User: What surface of casein kinase II subunit beta does this nanobody cover?

Target sequence: MFKATGEMTTDSDEDYSEISGSDRDEEITWIEWFCHLKGNEFFVEVDEDYIQDDFNLTGLSAQVPCYEDALNMILDFDDQDDHRLQDDQQPLVETAAQMLYGLIHARFILTSRGMAAMLDKYNCYVYGKCPLTQCEAINQAVLPIGMSDLLRQSAAKVYCPHCREIYFPKSSKLECLDGAYFGTTFAHLFFLTYQQQVPPTMPVPHCPRIYGFKIHKSVKENLRKQCERAQKQLPMFSGKPAGTEESRRGSAGREEIVVD

Starting nanobody: QVQLQESGGGLVQPGSSLRLSCAASGFNFLNSIMAWVRQAPGKGPEWVSSIIVIIDQGWYATSVKGRFSISRDNPSKTLYLQMNSLRPEDSAVYYCARLLISNGRGEYDYRGQGTQVTVSS

Here is the predicted structure of the unmutated complex.
């Protein structure tokens, strides 16, 4: 057995809105506290009965260190007097609890109750809007999506159901979250569940114009066929001025146009 | 069987840098909390730094904050301690250890044999 002495401090100890160990407001649960921290508005509050059902947590003990202590913290069971963590270990368990909560969250948002909670946030534009010019013109909301279900592989991204592309989020706070906290399948299953939220048509691809003068006939014919196929996918109703692309920089990061 | 093997120590002058390595095997390295602990002659062990391996997030003792950096390489199951701006008071045997936290208590359940770091002019 090997024990060490020493002061445990974090170099990232900012004037952080997360006040570790100072959540002594007995009227607020750990889940309420965590989800109301600045920068955590992207999470829904997972129902405690979901977490207390061991079946819902299968496999997570192998993915998170300090699993039992982390779970007890999430459920407010760590308020017991003589089982309170030592100060030098509190930040480690708090971090493990946040990891565990994020992985539970990724499972919960796939349930009916979790989807409904995410729908409320989606309708309020909590995750922002699509940066593609044609999607911005219709004020298209986006959802978070992970590129991996594994921790520390990729930060959260956003998915647009209109252009069906994935973008870096505009919010630097959302970009700080692990994509595994939303998972790889949530955004797609959301729009399968709520098909009325999917726009009826995709954006029209650009028809390329090069130089403003004539292009060789074979190239022009291929481009015309490509434009014709894209236009046949437009909505059939009046009113959407598909027309003009907008060259908008800066706020969208990298502009991507997907042509099928 | 758990194995931890430190390396990278040596004799250096004040202000120098060293990088310690710890090769780990025999346990789930990714799902672990690892630490560096040092012991100077005639003194008890002193915690230096800890890391939650899977997320690459580290914590540091006040005495080394801003000078030392903990990191890891998951494919090779190797823990690192980058030590910059070394001082004579950093001289110690440095141990790589696994931190077990269970039932609200923490202990280092495994450690290596250590690597000597000596900082003198």
């Amino acid at each position: 057995m090997f024990k060490a002495t020493g002061e445990m401090t974090t170099d990232s100890d900012e004037d952080y809105s997360e006040i570790s160990g100072s959540d002594r407001d007995e009227e607020i649960t750990w889940i309420e506290w965590f989800c109301h921290l600045k920068g955590n508005e992207f999470f829904v509050e997972v129902d405690e009965d979901y977490i207390q059902d061991d079946f819902n947590l299968t496999g997570l003990s192998a993915q998170v260190p300090c699993y039992e202590d982390a779970l007890n913290m999430i459920l407010d069971f760590d308020d017991q007097d003589d089982h309170r963590l030592q100060d030098d270990q509190q930040p480690l368990v708090e971090t493990a609890a946040q990891m565990l909560y994020g992985l539970i969250h990724a499972r919960f948002i796939l349930t009916s109750r979790g989807m409904a909670a995410m729908l409320d946030k989606y309708n309020c534009y909590v995750y922002g809007k699509c940066p593609l010019t044609q999607c911005e013109a219709i004020n298209q909301a986006v959802l978070p999506i992970g590129m991996s279900d594994l921790l520390r592989q990729s930060a959260a991204k956003v998915y647009c159901p209109h252009c069906r592309e994935i973008y870096f989020p505009k919010s630097s706070k959302l970009e700080c979250l692990d994509g595994a906290y939303f998972g790889t399948t949530f955004a797609h299953l959301f729009f399968l569940t709520y098909q009325q939220q999917v726009p009826p048509t995709m954006p029209v691809p650009h028809c390329p114009r090069i130089y403003g003068f004539k292009i060789h006939k074979s190239v022009k014919e291929n481009l015309r066929k490509q434009c014709e196929r894209a236009q046949k996918q437009l909505p059939m109703f009046s009113g959407k001025p598909a027309g003009t692309e907008e060259s908008r920089r800066g706020s969208a990061g990298r502009e991507e146009i997907v042509v099928d | 069987q758990v194995q931890l093997q430190e390396s990278g120590g040596g004799l250096v002058q004040p202000g120098s840098s060293l990088r310690l390595s710890c090769a780990a095997s025999g346990f789930n390295f990714l799902n672990s909390i690892m630490a560096w602990v040092r012991q100077a002659p005639g003194k008890g062990p002193e915690w230096v730094s800890s890391i939650i391996v899977i997320i690459d997030q580290g914590w540091y003792a006040t005495s080394v904050k801003g000078r030392f950096s903990i990191s890891r390489d998951n494919p090779s199951k190797t823990l690192y301690l980058q030590m910059n701006s070394l001082r004579p008071e950093d001289s110690a045997v440095y141990y790589c250890a696994r931190l077990l936290i269970s039932n609200g208590r923490g202990e280092y359940d495994y450690r290596g044999q250590g690597t000597q770091v000596t900082v003198s002019s």

Expert: It covers a patch of helices and loops, with hydrophobic target residues P65, L92 and M99 bordered by charged D69 and R152. The nanobody's three binding loops, the CDRs, meet this patch, while its framework lies along the target's N-terminal stretch. All structures and binding effects here are computed, and none is measured. Numbering runs sequentially along each chain, without an antibody scheme.

User: What does Y to V at position 108 do?

Expert: In CDR3, Y108 rests against target F2, K3 and A4, and shares a backbone hydrogen bond with F2. The substitution is predicted to be very damaging. The mutant has no reliable placement on the target, perhaps because valine is too small to replace the ring's broad contact. The starting design remains the running best.

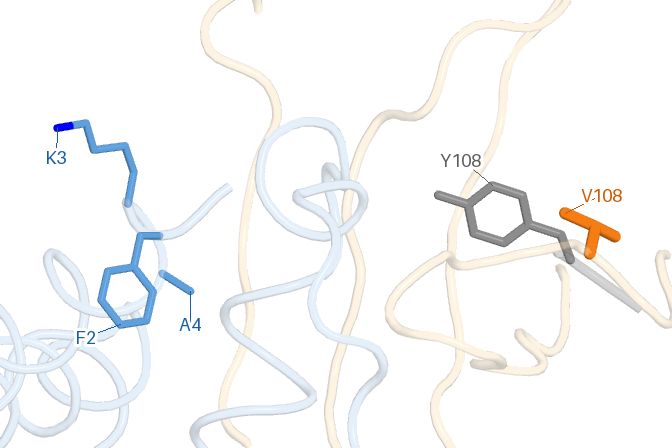
Y to V at position 108 near target F2, K3 and A4, with the old side chain gray, the new one orange and target residues blue. The close-ups each come from a single predicted structure, whose polar contacts are dashed; only those that persist from model to model count as bonds in the text.

User: And I to W at position 55?

Expert: I55, in CDR2, touches target M99 and hydrogen-bonds through its backbone to target R152. This mutant ranks far lower and is dropped. Its pose is uncertain, but the bulky indole plausibly crowds a space that suits isoleucine.

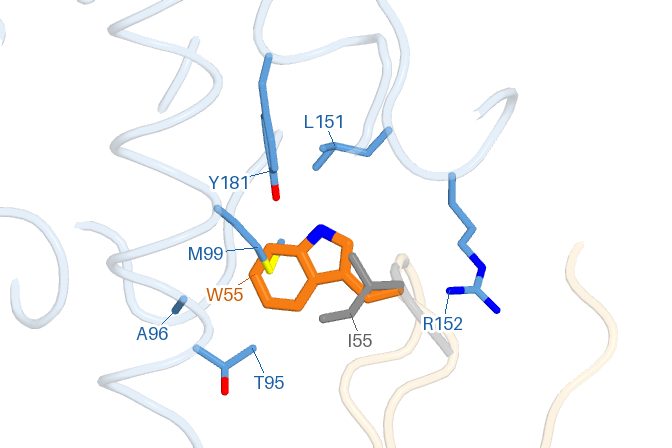
I to W at position 55, overlaid on the earlier pose, with target M99, L151 and R152.

User: What about G to K at position 106?

Expert: G106, in CDR3, only grazes target Q89. Lysine is predicted to be tolerated, ranking about level, so the running best keeps glycine. The new side chain lies against Q89 and forms a salt bridge with target D88. However, binder K65 loses its salt bridge to target D11, and binder R105 meets the like-charged target R84. These changes may cancel out.

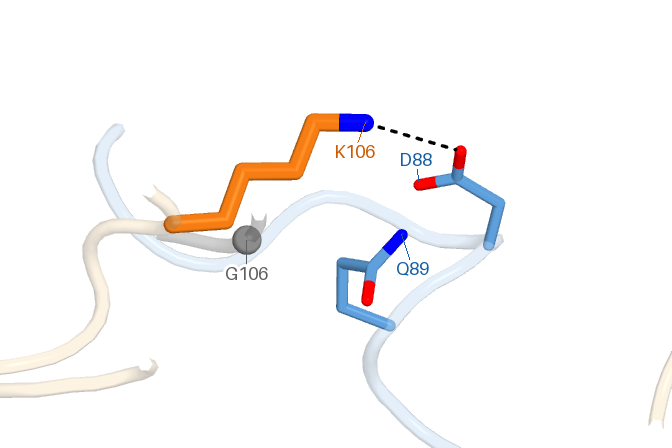
G to K at position 106, with target D88 and Q89.

User: How does N to G at position 103 fare?

Expert: N103, also in CDR3, makes marginal contact with target D69. The substitution is computed to be highly favorable, and the mutant becomes the running best. Glycine still only brushes D69, but the whole nanobody shifts. Binder W47, S50 and L99 gain contacts with target D88, L92 and Q89, respectively, while binder V37 leaves target F2 and A4, and binder P45 leaves F2. Glycine's backbone freedom may let the nanobody settle more closely onto the helical patch.

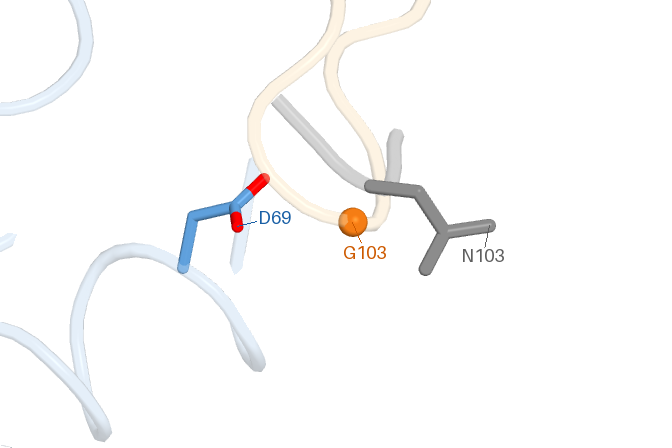
N to G at position 103, with target D69.

User: From there, what about I to E at position 54?

Expert: I54, in CDR2, leans on target L151. Glutamate is expected to hurt badly, so isoleucine stays. No dependable pose emerges; a likely cost is stripping water from a charged group beside a hydrophobic side chain.

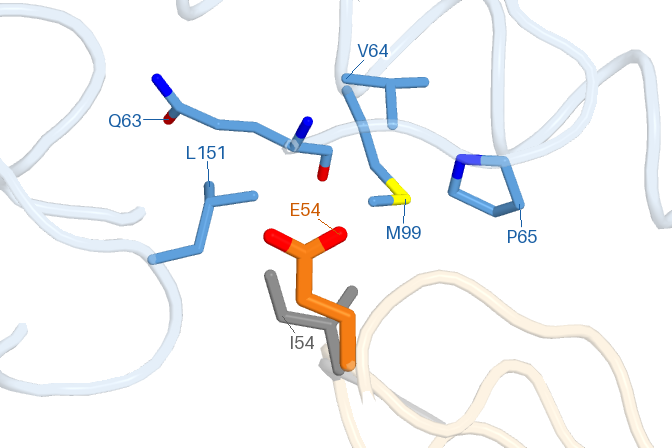
I to E at position 54, overlaid on the earlier pose, with target Q63, P65 and L151.

User: Suppose S to D at position 50, I to V at position 55 and R to Y at position 105 come together?

Expert: In CDR2, S50 contacts target L92, and I55 meets target M99 and R152. In CDR3, R105 sits against target R84 despite their like charges. The mutant ranks far lower and is discarded. Its placement is unresolved. Aspartate beside leucine or a shorter side chain at M99 could be responsible, but the three effects cannot be separated.

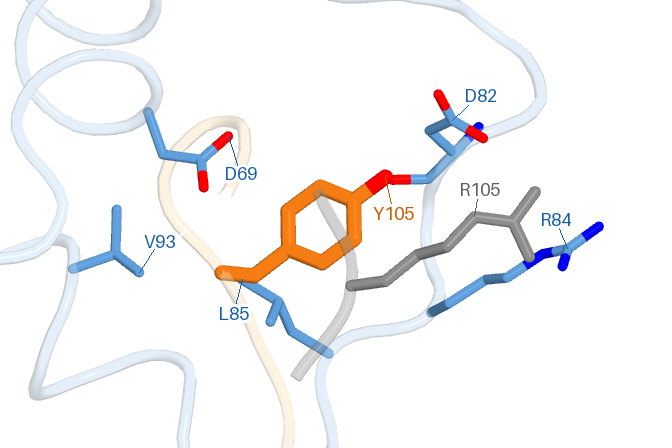
R to Y at position 105, overlaid on the earlier pose, with target D82, R84 and L85.

User: What happens with I to V at position 52?

Expert: I52, in CDR2, nestles among target L92, T95 and M99. Valine is predicted to diminish binding sharply and is not kept. The complex has no trustworthy arrangement. Valine is just one carbon smaller, which suggests that this hydrophobic spot needs to be filled closely.

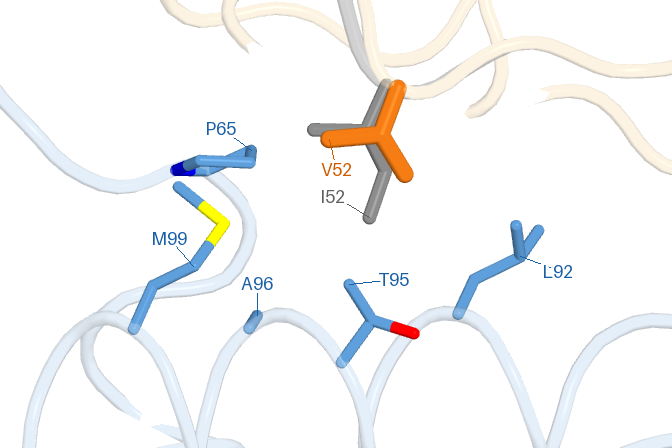
I to V at position 52, with target P65, L92, T95 and M99.

User: And N to D at position 31?

Expert: N31, in CDR1, hydrogen-bonds to the backbone of target S61, A62 and V64. The substitution is computed to be strongly unfavorable, so asparagine stays. The new contacts are uncertain. Aspartate has a similar shape but lacks the amide's hydrogen-bond donor, so it probably cannot satisfy backbone carbonyls.

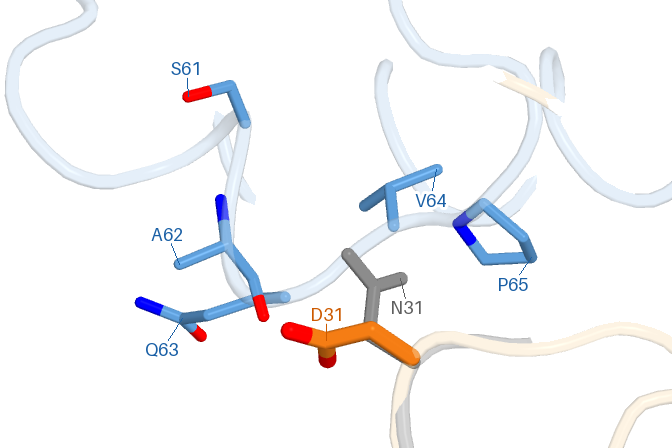
N to D at position 31, overlaid on the earlier pose, with target S61, A62 and V64.

User: How about S to W at position 32, D to W at position 56 and G to H at position 104?

Expert: S32 in CDR1 has no lasting target contact, D56 in CDR2 skims target R152, and the backbone of G104 in CDR3 hydrogen-bonds to target D69. Together the substitutions are predicted to be severely damaging, and none is retained. The mutant cannot be placed with confidence. Added bulk or a distorted loop near D69 might explain this, though no single substitution can be blamed.

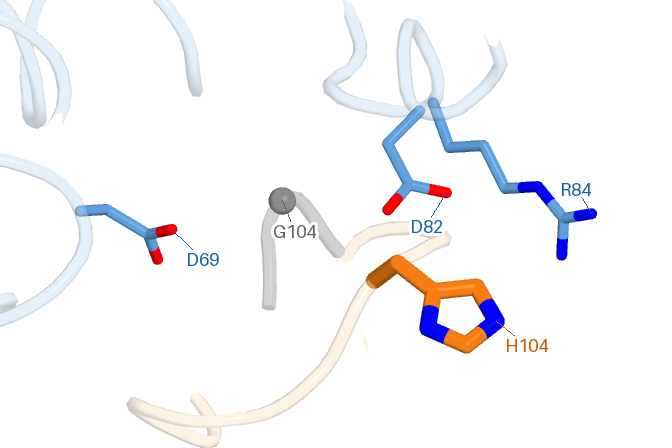
G to H at position 104, overlaid on the earlier pose, with target D69, D82 and R84.

User: What does E to S at position 107 do?

Expert: E107, in CDR3, has no consistent partner on the target. Serine is expected to help and joins the running best. It finds no partner either, although binder N31 gains contact with target Q63. Removing a negative charge may suit this acidic target, but the local contacts do not explain the gain.

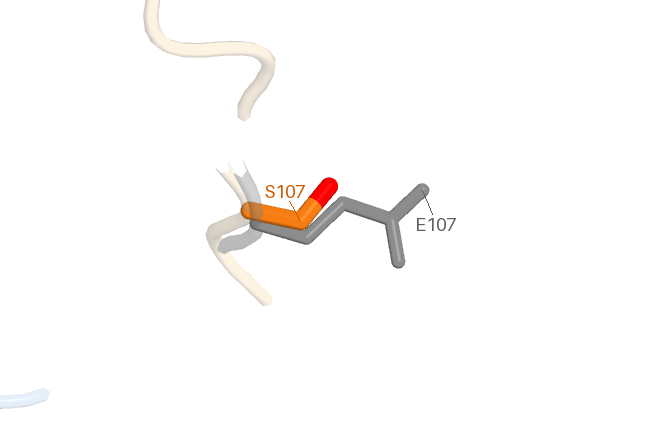
E to S at position 107, with no target residue close enough to draw.

User: What about S to L at position 32, I to R at position 55 and R to M at position 105?

Expert: Binder S32 still lacks a steady contact, I55 meets target M99 and R152, and R105 now just brushes target L85. This mutant ranks far lower, leaving the running best unchanged. No clear pose results. Arginine at 55 would put positive charge near hydrophobic M99 and positive R152, a plausible problem, though the other substitutions may contribute.

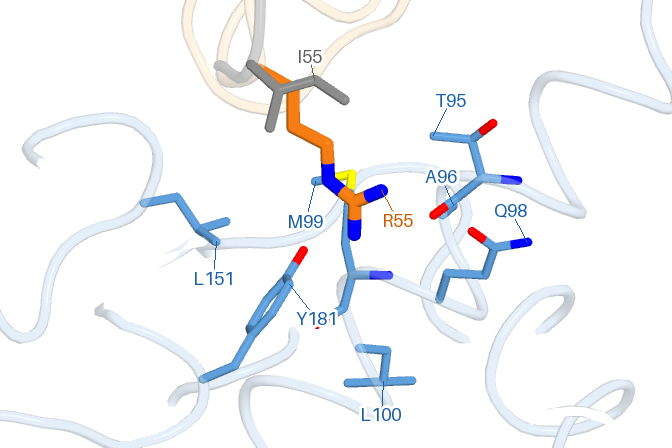
I to R at position 55, overlaid on the earlier pose, with target T95, M99 and L151.

User: And D to H at position 56, W to S at position 59 and G to I at position 106?

Expert: W59, in CDR2, spreads across target P91, L92 and T95. Binder D56 lightly touches target R152, as binder G106 does target L85 and Q89. The combination is predicted to diminish binding greatly and is set aside. Its geometry is unsettled. Losing the broad tryptophan ring is a reasonable suspect, but no mutant isolates it.

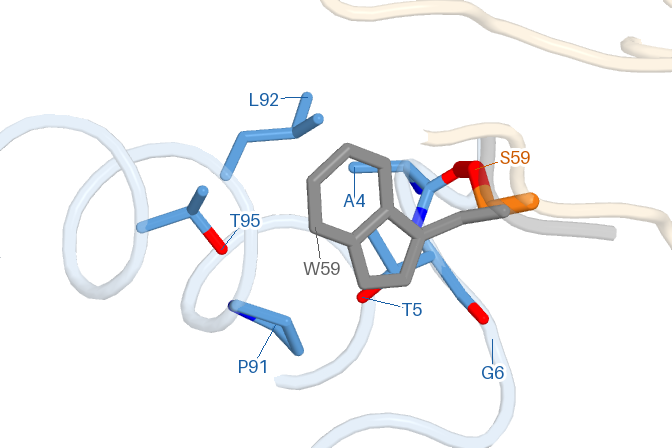
W to S at position 59, with target P91, L92 and T95.

User: What comes of L to R at position 30, Q to K at position 57 and S to R at position 102?

Expert: L30 in CDR1 has no stable contact, Q57 in CDR2 grazes target T95, and S102 in CDR3 grazes target D69. The trio is predicted to be advantageous and becomes the running best. K57 and R102 keep those faint contacts, and R30 just reaches target L151. Binder I52 also gains target P65, and binder I54 gains target Q63. Extra positive charge at the rim may complement the acidic target, but the credit belongs to the group.

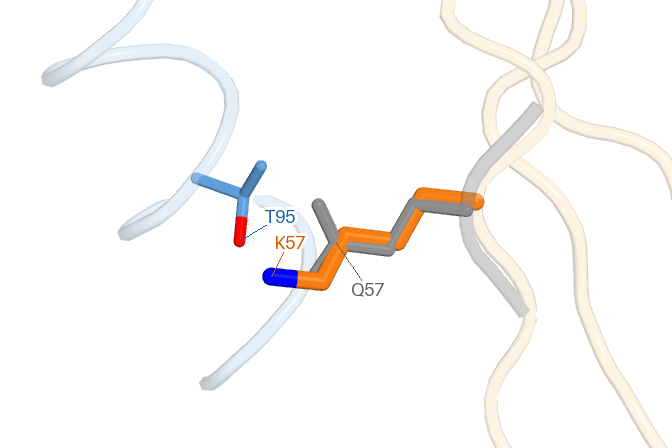
Q to K at position 57, with target T95.

User: How does L to I at position 99 fare?

Expert: Binder L99, in CDR3, lies against target Q89. Isoleucine is computed to be very unfavorable, so leucine stays. I99 only skims target L92, and the contacts of binder I52 with target P65 and binder I54 with target Q63 disappear. Branching nearer the backbone may alter how the loops sit.

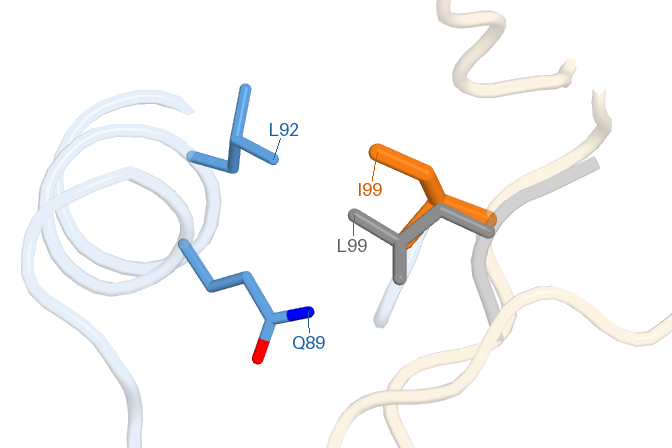
L to I at position 99, with target Q89 and L92.

User: Which design is best overall, and what does this target want?

Expert: The best carries L to R at position 30, Q to K at position 57, S to R at position 102, N to G at position 103 and E to S at position 107. It ranks far higher than the start, with a confidently predicted interface.

Its sequence is: QVQLQESGGGLVQPGSSLRLSCAASGFNFRNSIMAWVRQAPGKGPEWVSSIIVIIDKGWYATSVKGRFSISRDNPSKTLYLQMNSLRPEDSAVYYCARLLIRGGRGSYDYRGQGTQVTVSS

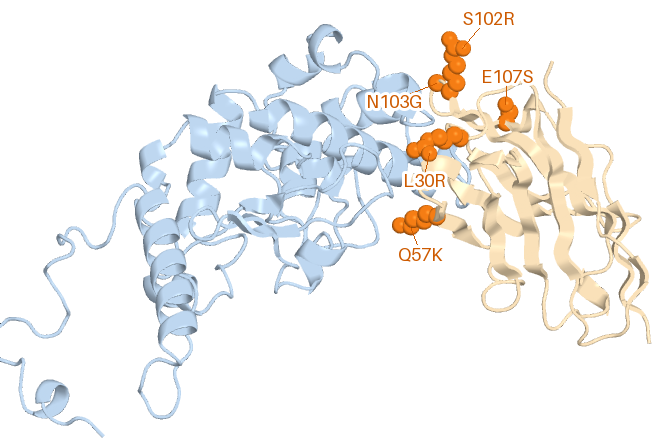
The whole final complex, with the target pale blue, the binder pale orange and side chains that differ from the start as orange spheres.

The predictions favor a closely fitted hydrophobic center: binder I33, I52, W59 and I101 around target L92, binder I55 against target M99 and L151, and binder I54 beside target Q63. They prefer leucine at binder 99 against target Q89, and a hydrogen-bond-donating amide at binder 31 for the backbone of target S61, A62 and V64. They also favor glycine at binder 103, whose backbone joins that of G104 in bonding to target D69 in the best design. Serine at 107 and, as a group, basic residues at 30, 57 and 102 suit the binder's periphery.

The predictions argue against shrinking binder I52, putting a bulky ring at 55, or placing acids at 31 or 54. Valine at 108 is also disfavored, at least in the starting pose. Even conservative substitutions can be costly at the center, and a new salt bridge at the edge does not guarantee better predicted binding.